# Nanobody variants against ThiS

The target is the thiamine biosynthesis protein ThiS from Betaproteobacteria.

Target sequence: MSDLITIQTDHGPLQLPAGSTLATALTHILSHAKQDSHSVATAVNGQFVARPARASCPLADGDTVLCFSPITGG

Starting nanobody sequence: EVQLLESGGGEVQPGGSLRLSCAASGFTMSDAPMSWYRQAPGKQREWVSTIISETIILYAESVKGRFTISRDNAKNTLYLQMSSLRAEDTAVYYCATEIPSDTDGSPVSFLYWGQGTLVTVKP

Backbone model:
């Protein structure tokens, strides 16, 4: 088995293969809610990552990944 | 079509202030995260700040406490208030947004940029 990293998410820690990107991580983070990754904004360690950049955003052990809904009122 | 037009750049002394504006057309600014990026000569573009919603705002560590992002949704205009400017803040500043592709159900988005506005902090 490849090396694993652990990232911190709103739903607790998540283990992923080393070399995983934010795009890959989001498929796991959002899977149970059936939420489209397009419907959220994301930050890694407090830094915004635009949707087109997610596939080229590598994650490291201990990174914090936060998802935000763009809808704030209404 | 989407257009972003930055303005407000110029020369300023260290410790000075500038307010950048980004007029948007072709989309409703409140529907998308809006960002500022900057690119110094010879360097890669770096993220500066993003407003995701009126209550969710992110800043790069290098600018926290000195820059304030805001937007006026009625004017469809994004702002960056810069203060305590330093020589390292010299760069072309771009506003940017993500626009989903119009083609099919693909999850493709494009990052749209304005032409940029130059900020020079003289030593």
């Amino acid at each position: 088995m490849s090396d694993l990293i652990t990232i911190q998410t709103d739903h607790g820690p998540l283990q992923l293969p080393a070399g995983s990107t934010l795009a890959t991580a989001l498929t796991h983070i959002l899977s149970h809610a059936k939420q489209d990754s397009h419907s959220v904004a994301t930050a890694v360690n407090g830094q915004f990552v635009a949707r087109p950049a997610r596939a080229s955003c590598p994650l490291a052990d201990g990174d914090t990944v936060l998802c935000f809904s763009p809808i704030t009122g209404g | 079509e989407v257009q972003l037009l930055e303005s407000g750049g110029g020369e300023v002394q260290p410790g000075g202030s500038l307010r950048l504006s980004c007029a948007a057309s072709g989309f409703t600014m409140s529907d998308a995260p809006m960002s500022w990026y900057r690119q110094a000569p010879g360097k890669q573009r770096e993220w500066v700040s993003t407003i995701i919603s009126e209550t969710i705002i992110l800043y790069a560590e290098s600018v926290k406490g000195r820059f304030t992002i805001s937007r006026d949704n009625a004017k469809n205009t994004l702002y960056l208030q810069m203060s305590s400017l330093r020589a390292e803040d010299t760069a072309v500043y771009y506003c940017a947004t993500e626009i989903p592709s119009d083609t099919d159900g693909s999850p493709v988005s494009f990052l749209y940029w304005g032409q940029g506005t130059l900020v020079t902090v003289k030593p």

All structures and effects on binding described here are computed, and none has been measured.

## CDR2 and CDR3 around target Phe48 to Pro52

Leu58Phe + Leu111Phe enlarges two leucines of the starting nanobody, which is the first parent. Leu58 in CDR2 rests against target Phe48, and Leu111 in CDR3 against target Ala50. The design ranks worse and is set aside. It cannot be placed reliably on the target. The rings may be too bulky, but this pair does not show which one is responsible.

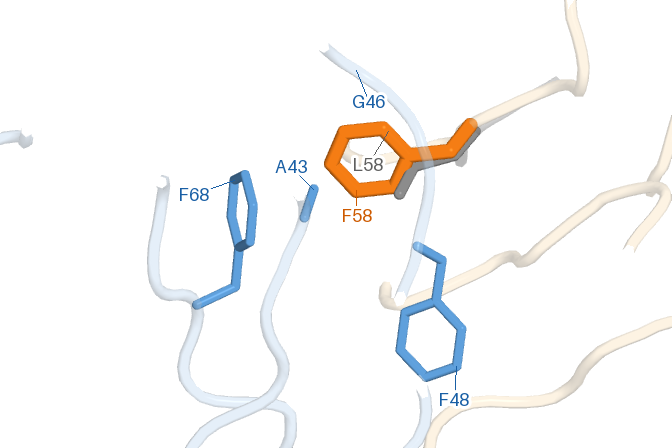
Leu58Phe beside target Ala43, Gly46, Phe48 and Phe68, with the old side chain gray, the new one orange and target residues blue. Each close-up shows one of several predicted models, with close polar atoms joined by dashes; the description keeps to bonds found in a majority of the models.

Pro100Thr + Phe110Asp puts polar side chains into CDR3, where Pro100 has no consistent contact and Phe110 only grazes target Pro52. The pair is predicted to stabilize the complex, and this design becomes the parent. Thr100 lightly touches target Arg51, and Asp110 still grazes Pro52. Such faint contacts explain little, though a freer backbone or a negative charge in the region of the arginine might help.

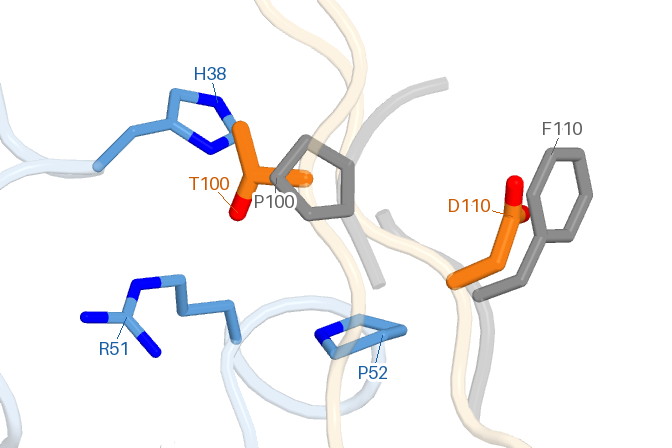
Pro100Thr + Phe110Asp with target His38, Arg51 and Pro52.

## CDR3 beside target His38

Val108His replaces a CDR3 side chain that just brushes His38, in a target helix. The ranking is essentially unchanged, so the parent stays. The histidine makes the same marginal contact, suggesting that this side chain contributes little to the interface.

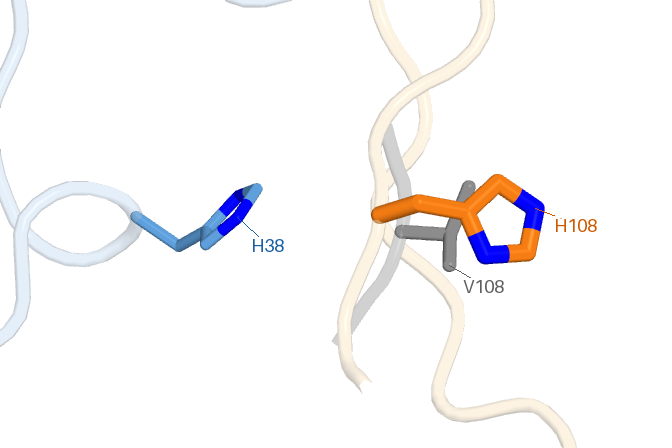
Val108His next to target His38.

Pro107Tyr + Ser109Asn changes the positions on either side. Pro107 lies against target His38 and hydrogen-bonds to it through the backbone, while Ser109 hydrogen-bonds to that histidine and contacts target Arg51 and Pro52. The design ranks level with the parent and is not kept. Neither new residue holds a contact, but the backbone of binder Ile99 gains a hydrogen bond to target Arg51, which may compensate.

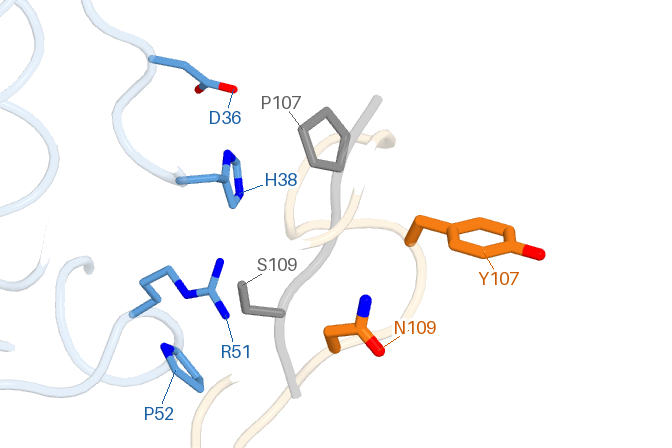
Pro107Tyr + Ser109Asn with target Asp36, His38, Arg51 and Pro52.

Val108Arg + Ser109Asp places opposite charges where valine skims target His38 and serine hydrogen-bonds to it. The modelled interaction is about as strong as before, and the parent is retained. Arg108 finds no lasting partner. Asp109 keeps the hydrogen bond and leans on the histidine instead of target Arg51 and Pro52, so this edge of the interface seems to accept more than one arrangement.

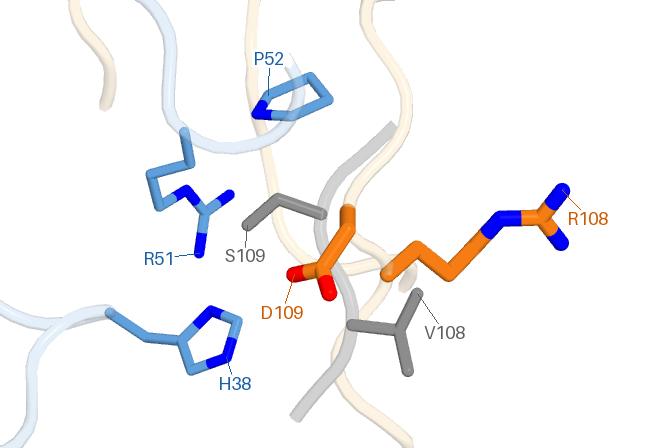
Val108Arg + Ser109Asp near target His38, Arg51 and Pro52.

## Target Arg51 and the Phe48 and Phe68 patch

Ile52Met + Glu98Asp alters two regions. Ile52 in CDR2 covers Ala41 and Phe68 on the target's strands. Glu98 in CDR3 lies along target Ala50, Arg51 and Pro52, forming a salt bridge with the arginine and a hydrogen bond to its backbone. Predicted stability hardly moves, and the pair is not adopted. Met52 additionally reaches target Phe48, Asp98 adds a backbone hydrogen bond to Arg51, and binder Thr100 meets target His38. Extra contacts alone do not guarantee a better rank.

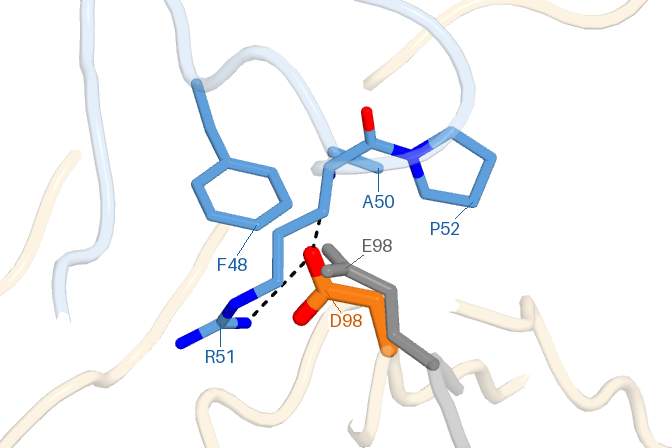
Glu98Asp, from the paired design, with target Phe48, Ala50, Arg51 and Pro52.

Glu98Asp alone shortens the acid paired with target Arg51 by one methylene. This design ranks better and becomes the parent. Asp98 retains the glutamate's contacts and adds a hydrogen bond from its own backbone to the arginine, probably because the shorter side chain lets the loop sit closer. By comparison, Met52 appears to cancel this benefit in the previous design.

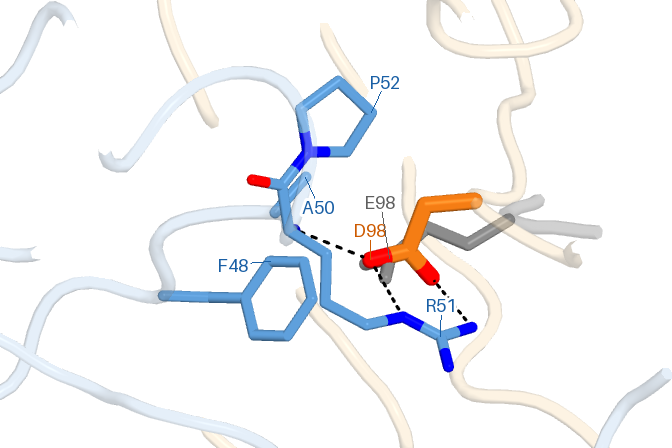
Glu98Asp alone, facing target Phe48, Ala50, Arg51 and Pro52.

Leu58Tyr introduces a phenol ring where leucine meets target Phe48. The modelled interaction gets much weaker, and Leu58 stays. No dependable binding pose emerges. Either the size of the ring or the cost of burying its hydroxyl could be the cause.

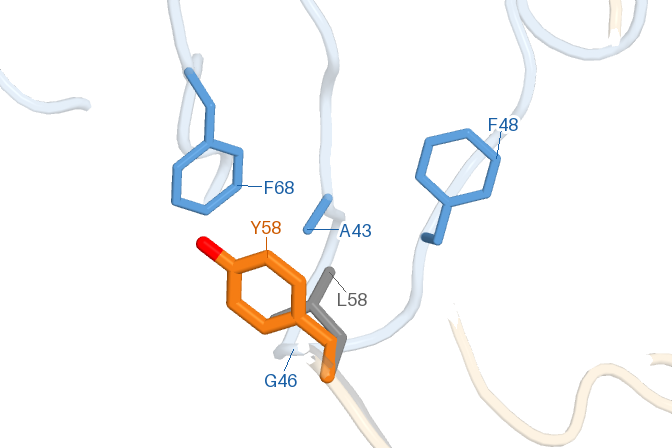
Leu58Tyr laid onto the parent's pose, with target Ala43, Gly46, Phe48 and Phe68.

Leu58Phe gives the same Phe48-facing position a ring without the hydroxyl. It ranks far worse than the parent and is dropped. Phe58 touches target Ala43, Gly46, Phe48 and Phe68, but the nanobody shifts, and its Asp98 loses both the contact with target Ala50 and the added backbone hydrogen bond. Since both aromatics fare badly, bulk or shape is a likelier problem than the hydroxyl.

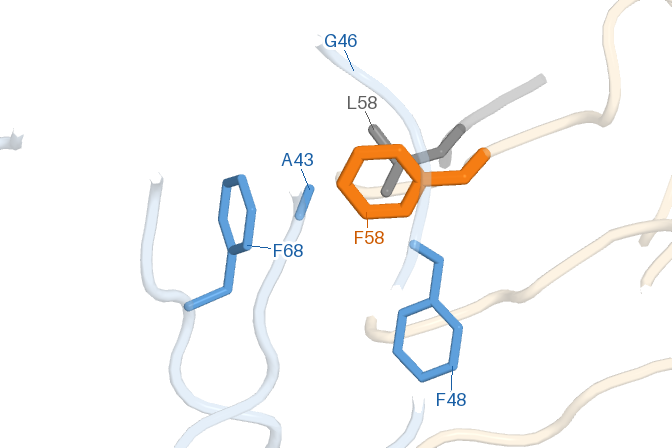
Leu58Phe among target Ala43, Gly46, Phe48 and Phe68.

Asp98Glu + Ile99Gln lengthens the acid bridged to target Arg51 and replaces an isoleucine that only skims that arginine. The pair is predicted to destabilize the complex, so the parent stands. Glu98 keeps the salt bridge but lacks the extra backbone hydrogen bond, and Gln99 has no regular contact. This fits the earlier preference for aspartate, although the glutamine may share the cost.

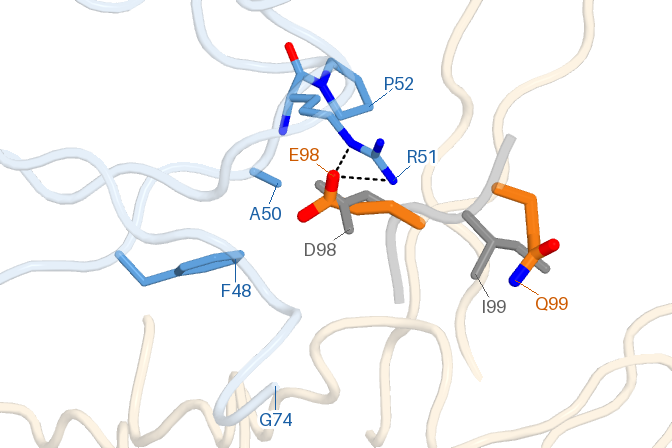
Asp98Glu + Ile99Gln with target Phe48, Ala50, Arg51, Pro52 and Gly74.

## CDR1 and the neighbouring loops

Asp31Ser + Ile99Leu changes two peripheral residues: Asp31 in CDR1 brushes target Ile71 and Gly73, and Ile99 brushes target Arg51. The modelled interaction gets stronger, and both mutations pass into the new parent. Ser31 makes no persistent contact, and Leu99 touches the arginine as lightly as isoleucine does. The contacts do not account for the gain.

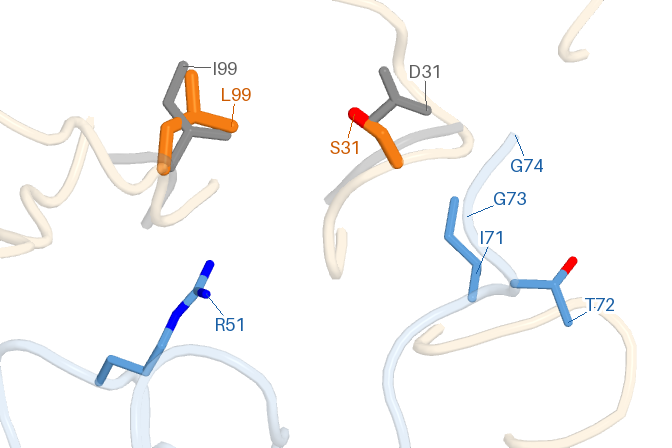
Asp31Ser + Ile99Leu with target Arg51 and Ile71 to Gly74.

Pro33Trp + Ile56Ala enlarges a CDR1 residue lying on target Phe48 and trims a CDR2 residue lying on target Phe68. The result ranks worse and is discarded. Trp33 spreads over target Ser39, Val40, Ala41, Phe48 and Arg51, but Ala56 no longer reaches Phe68, and binder Pro107 stops resting on target His38. Lost hydrophobic cover, crowding by the indole, or both may outweigh the new contacts.

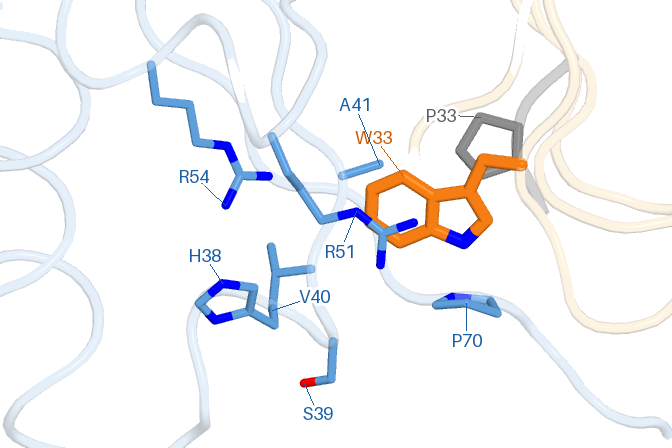
Pro33Trp with target His38 to Ala41, Arg51, Arg54 and Pro70.

In Ser31Tyr + Thr100Glu, the outgoing serine has no regular partner, whereas Thr100 in this parent sits against target His38 and hydrogen-bonds to target Arg51. The complex is predicted to be less stable, and neither mutation is kept. Tyr31 only grazes target Ile71 and Gly73, and Glu100 hardly reaches the threonine's partners. Binder Ser109 gains a hydrogen bond to Arg51, while binder Asp98 loses its bond to that residue's backbone. Another acid here may disturb the existing network, and it forms no salt bridge of its own.

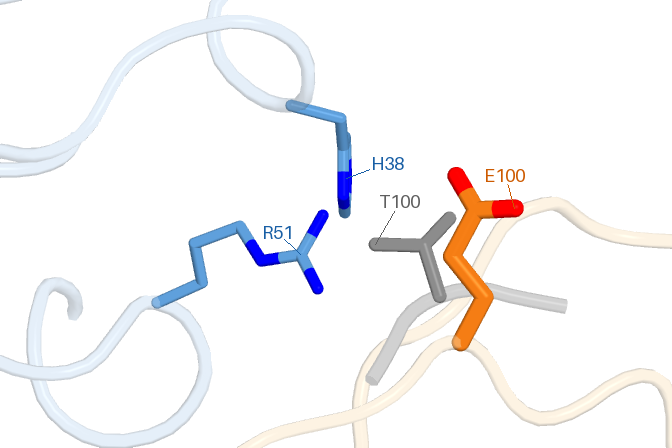
Thr100Glu beside target His38 and Arg51.

Leu99Gly + Ser109Asp removes a side chain that skims target Arg51 and replaces the serine that hydrogen-bonds to target His38 and touches target Pro52. The modelled interaction weakens, leaving the parent in place. Gly99 still skims the arginine, and Asp109 touches the histidine without a hydrogen bond. Binder Thr100 loses its bond to Arg51 as the backbone of binder Val108 gains one. Asp109 is tolerated in an earlier pairing, so glycine's flexibility is a plausible but unproven cause.

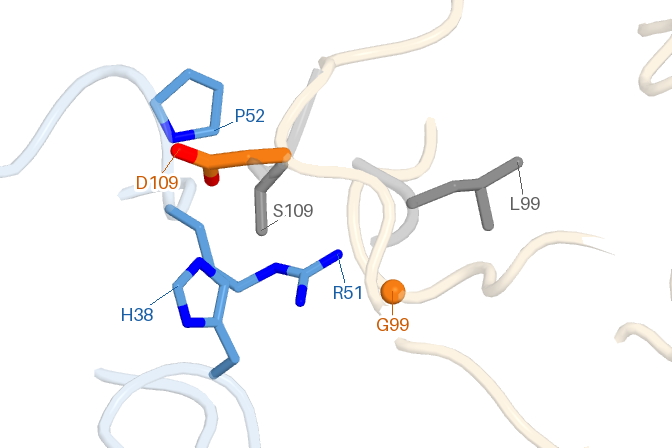
Leu99Gly + Ser109Asp with target His38, Arg51 and Pro52.

Ser35Ile + Thr50Val makes the surface facing target Phe48 more hydrophobic. Ser35 in CDR1 scarcely reaches that ring, while Thr50 in CDR2 sits against it. The design ranks worse and is not carried forward. Both new residues contact the ring, but the pose moves and binder Pro33 and Leu58 lose it. The new packing seems to displace the old.

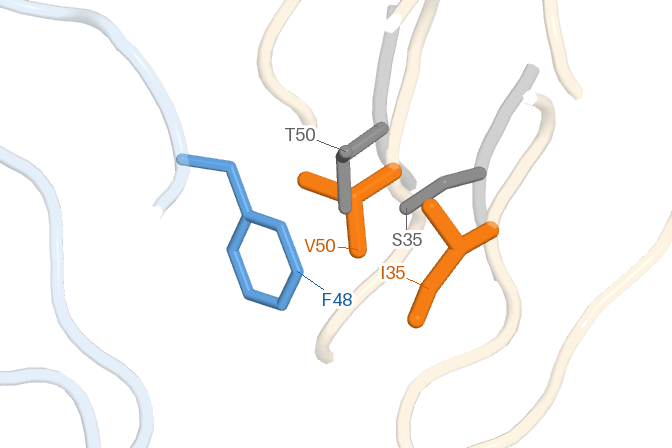
Ser35Ile + Thr50Val around target Phe48.

## Target Arg51 and the strand surface

Leu99Ile restores the starting residue where leucine lightly touches target Arg51. The reversion is predicted to destabilize the complex, so Leu99 remains. Isoleucine makes the same faint contact, and its branching near the backbone may simply suit the loop less well. This single mutation suggests that leucine contributes to the gain from Asp31Ser + Ile99Leu.

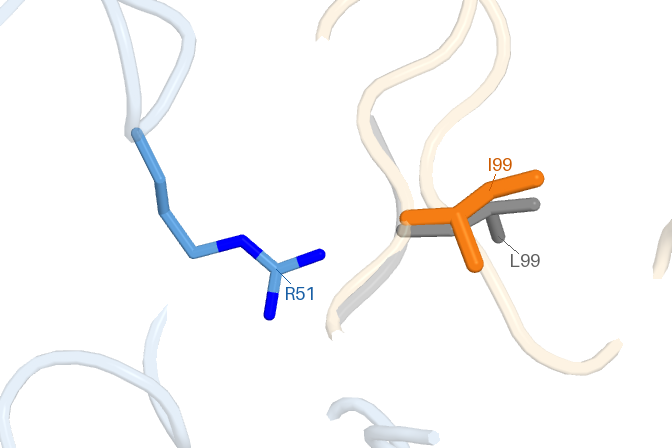
Leu99Ile next to target Arg51.

Ser31Thr + Asp98Glu adds a carbon both to the serine that has no regular contact and to the acid lying along target Ala50, Arg51 and Pro52. It ranks far worse, and the parent is unchanged. Thr31 brushes target Pro70. Glu98 keeps the salt bridge but trades Ala50 and Pro52 for target Phe48 and loses the bond from its own backbone. Binder Thr100 and Ser109 also lose their hydrogen bonds. The longer acid probably repositions CDR3, though an effect of Thr31 cannot be excluded.

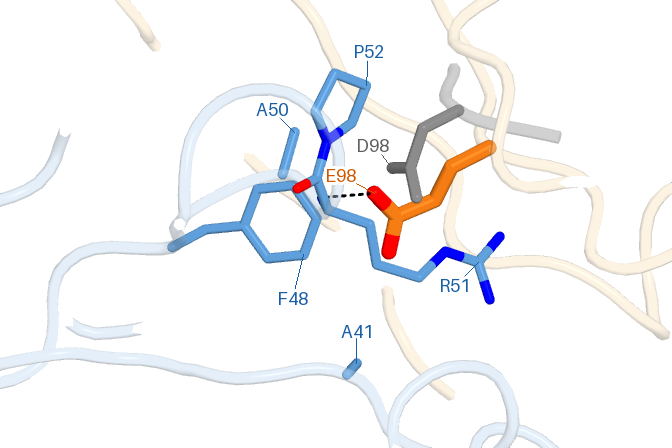
Asp98Glu with target Ala41, Phe48, Ala50, Arg51 and Pro52.

Ile52Asp + Ser109Tyr puts a charge where isoleucine covers target Ala41 and Phe68, and a large ring where serine bonds to target His38. The pair is predicted to destabilize the complex greatly and is rejected. Its binding pose is too uncertain to assign contacts. Burying a carboxylate against nonpolar strand residues is a likely penalty, and the tyrosine may add crowding.

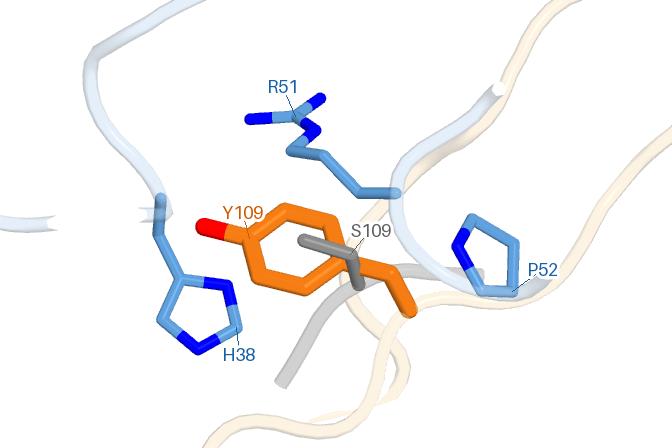
Ser109Tyr near target His38, Arg51 and Pro52.

Ser31Phe + Ile52Tyr brings aromatics to the unengaged CDR1 serine and to the isoleucine on target Ala41 and Phe68. The modelled interaction becomes far weaker, and the parent is kept. Again there is no trustworthy pose. Tyrosine may not fit against the strands, but its effect cannot be separated from that of Phe31.

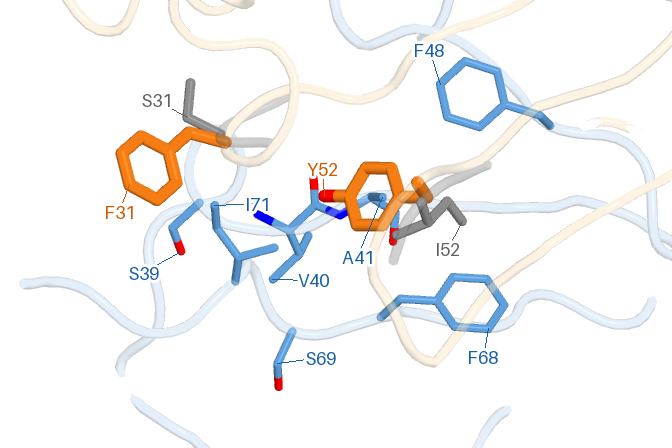
Ser31Phe + Ile52Tyr laid onto the parent's pose, with target Ser39 to Ala41, Phe48, Phe68, Ser69 and Ile71.

## The interface as a whole

The best design carries Asp31Ser + Glu98Asp + Ile99Leu + Pro100Thr + Phe110Asp. It ranks far better than the starting nanobody, and its interface is predicted with moderate confidence.

Best design sequence: EVQLLESGGGEVQPGGSLRLSCAASGFTMSSAPMSWYRQAPGKQREWVSTIISETIILYAESVKGRFTISRDNAKNTLYLQMSSLRAEDTAVYYCATDLTSDTDGSPVSDLYWGQGTLVTVKP

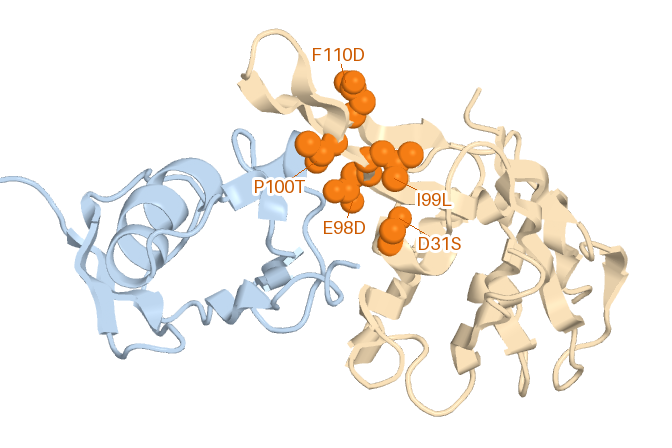
The whole complex, with the target pale blue, the binder pale orange and side chains that differ from the start as orange spheres.

The predictions favor modestly sized side chains over the target's hydrophobic patch. Binder Pro33, Thr50 and Leu58 surround target Phe48 together with framework Trp47, while binder Ile52 and Ile56 cover target Phe68. Aromatics at binder position 58 are clearly disfavored. Designs with aspartate or tyrosine at 52, or with repacking at 33 and 56 or at 35 and 50, also rank worse, although that evidence comes from paired mutations.

At target Arg51, the predictions favor a short acid, binder Asp98, which combines a salt bridge with backbone hydrogen bonds. Beside it, leucine is preferred to isoleucine at 99, and the small, polar Thr100 adds a hydrogen bond. Binder Pro107 and Ser109 engage target His38, but that edge tolerates several substitutions. The main things to avoid are a longer acid at 98 and added bulk that gains local contacts while displacing those already made with target Phe48 and Arg51.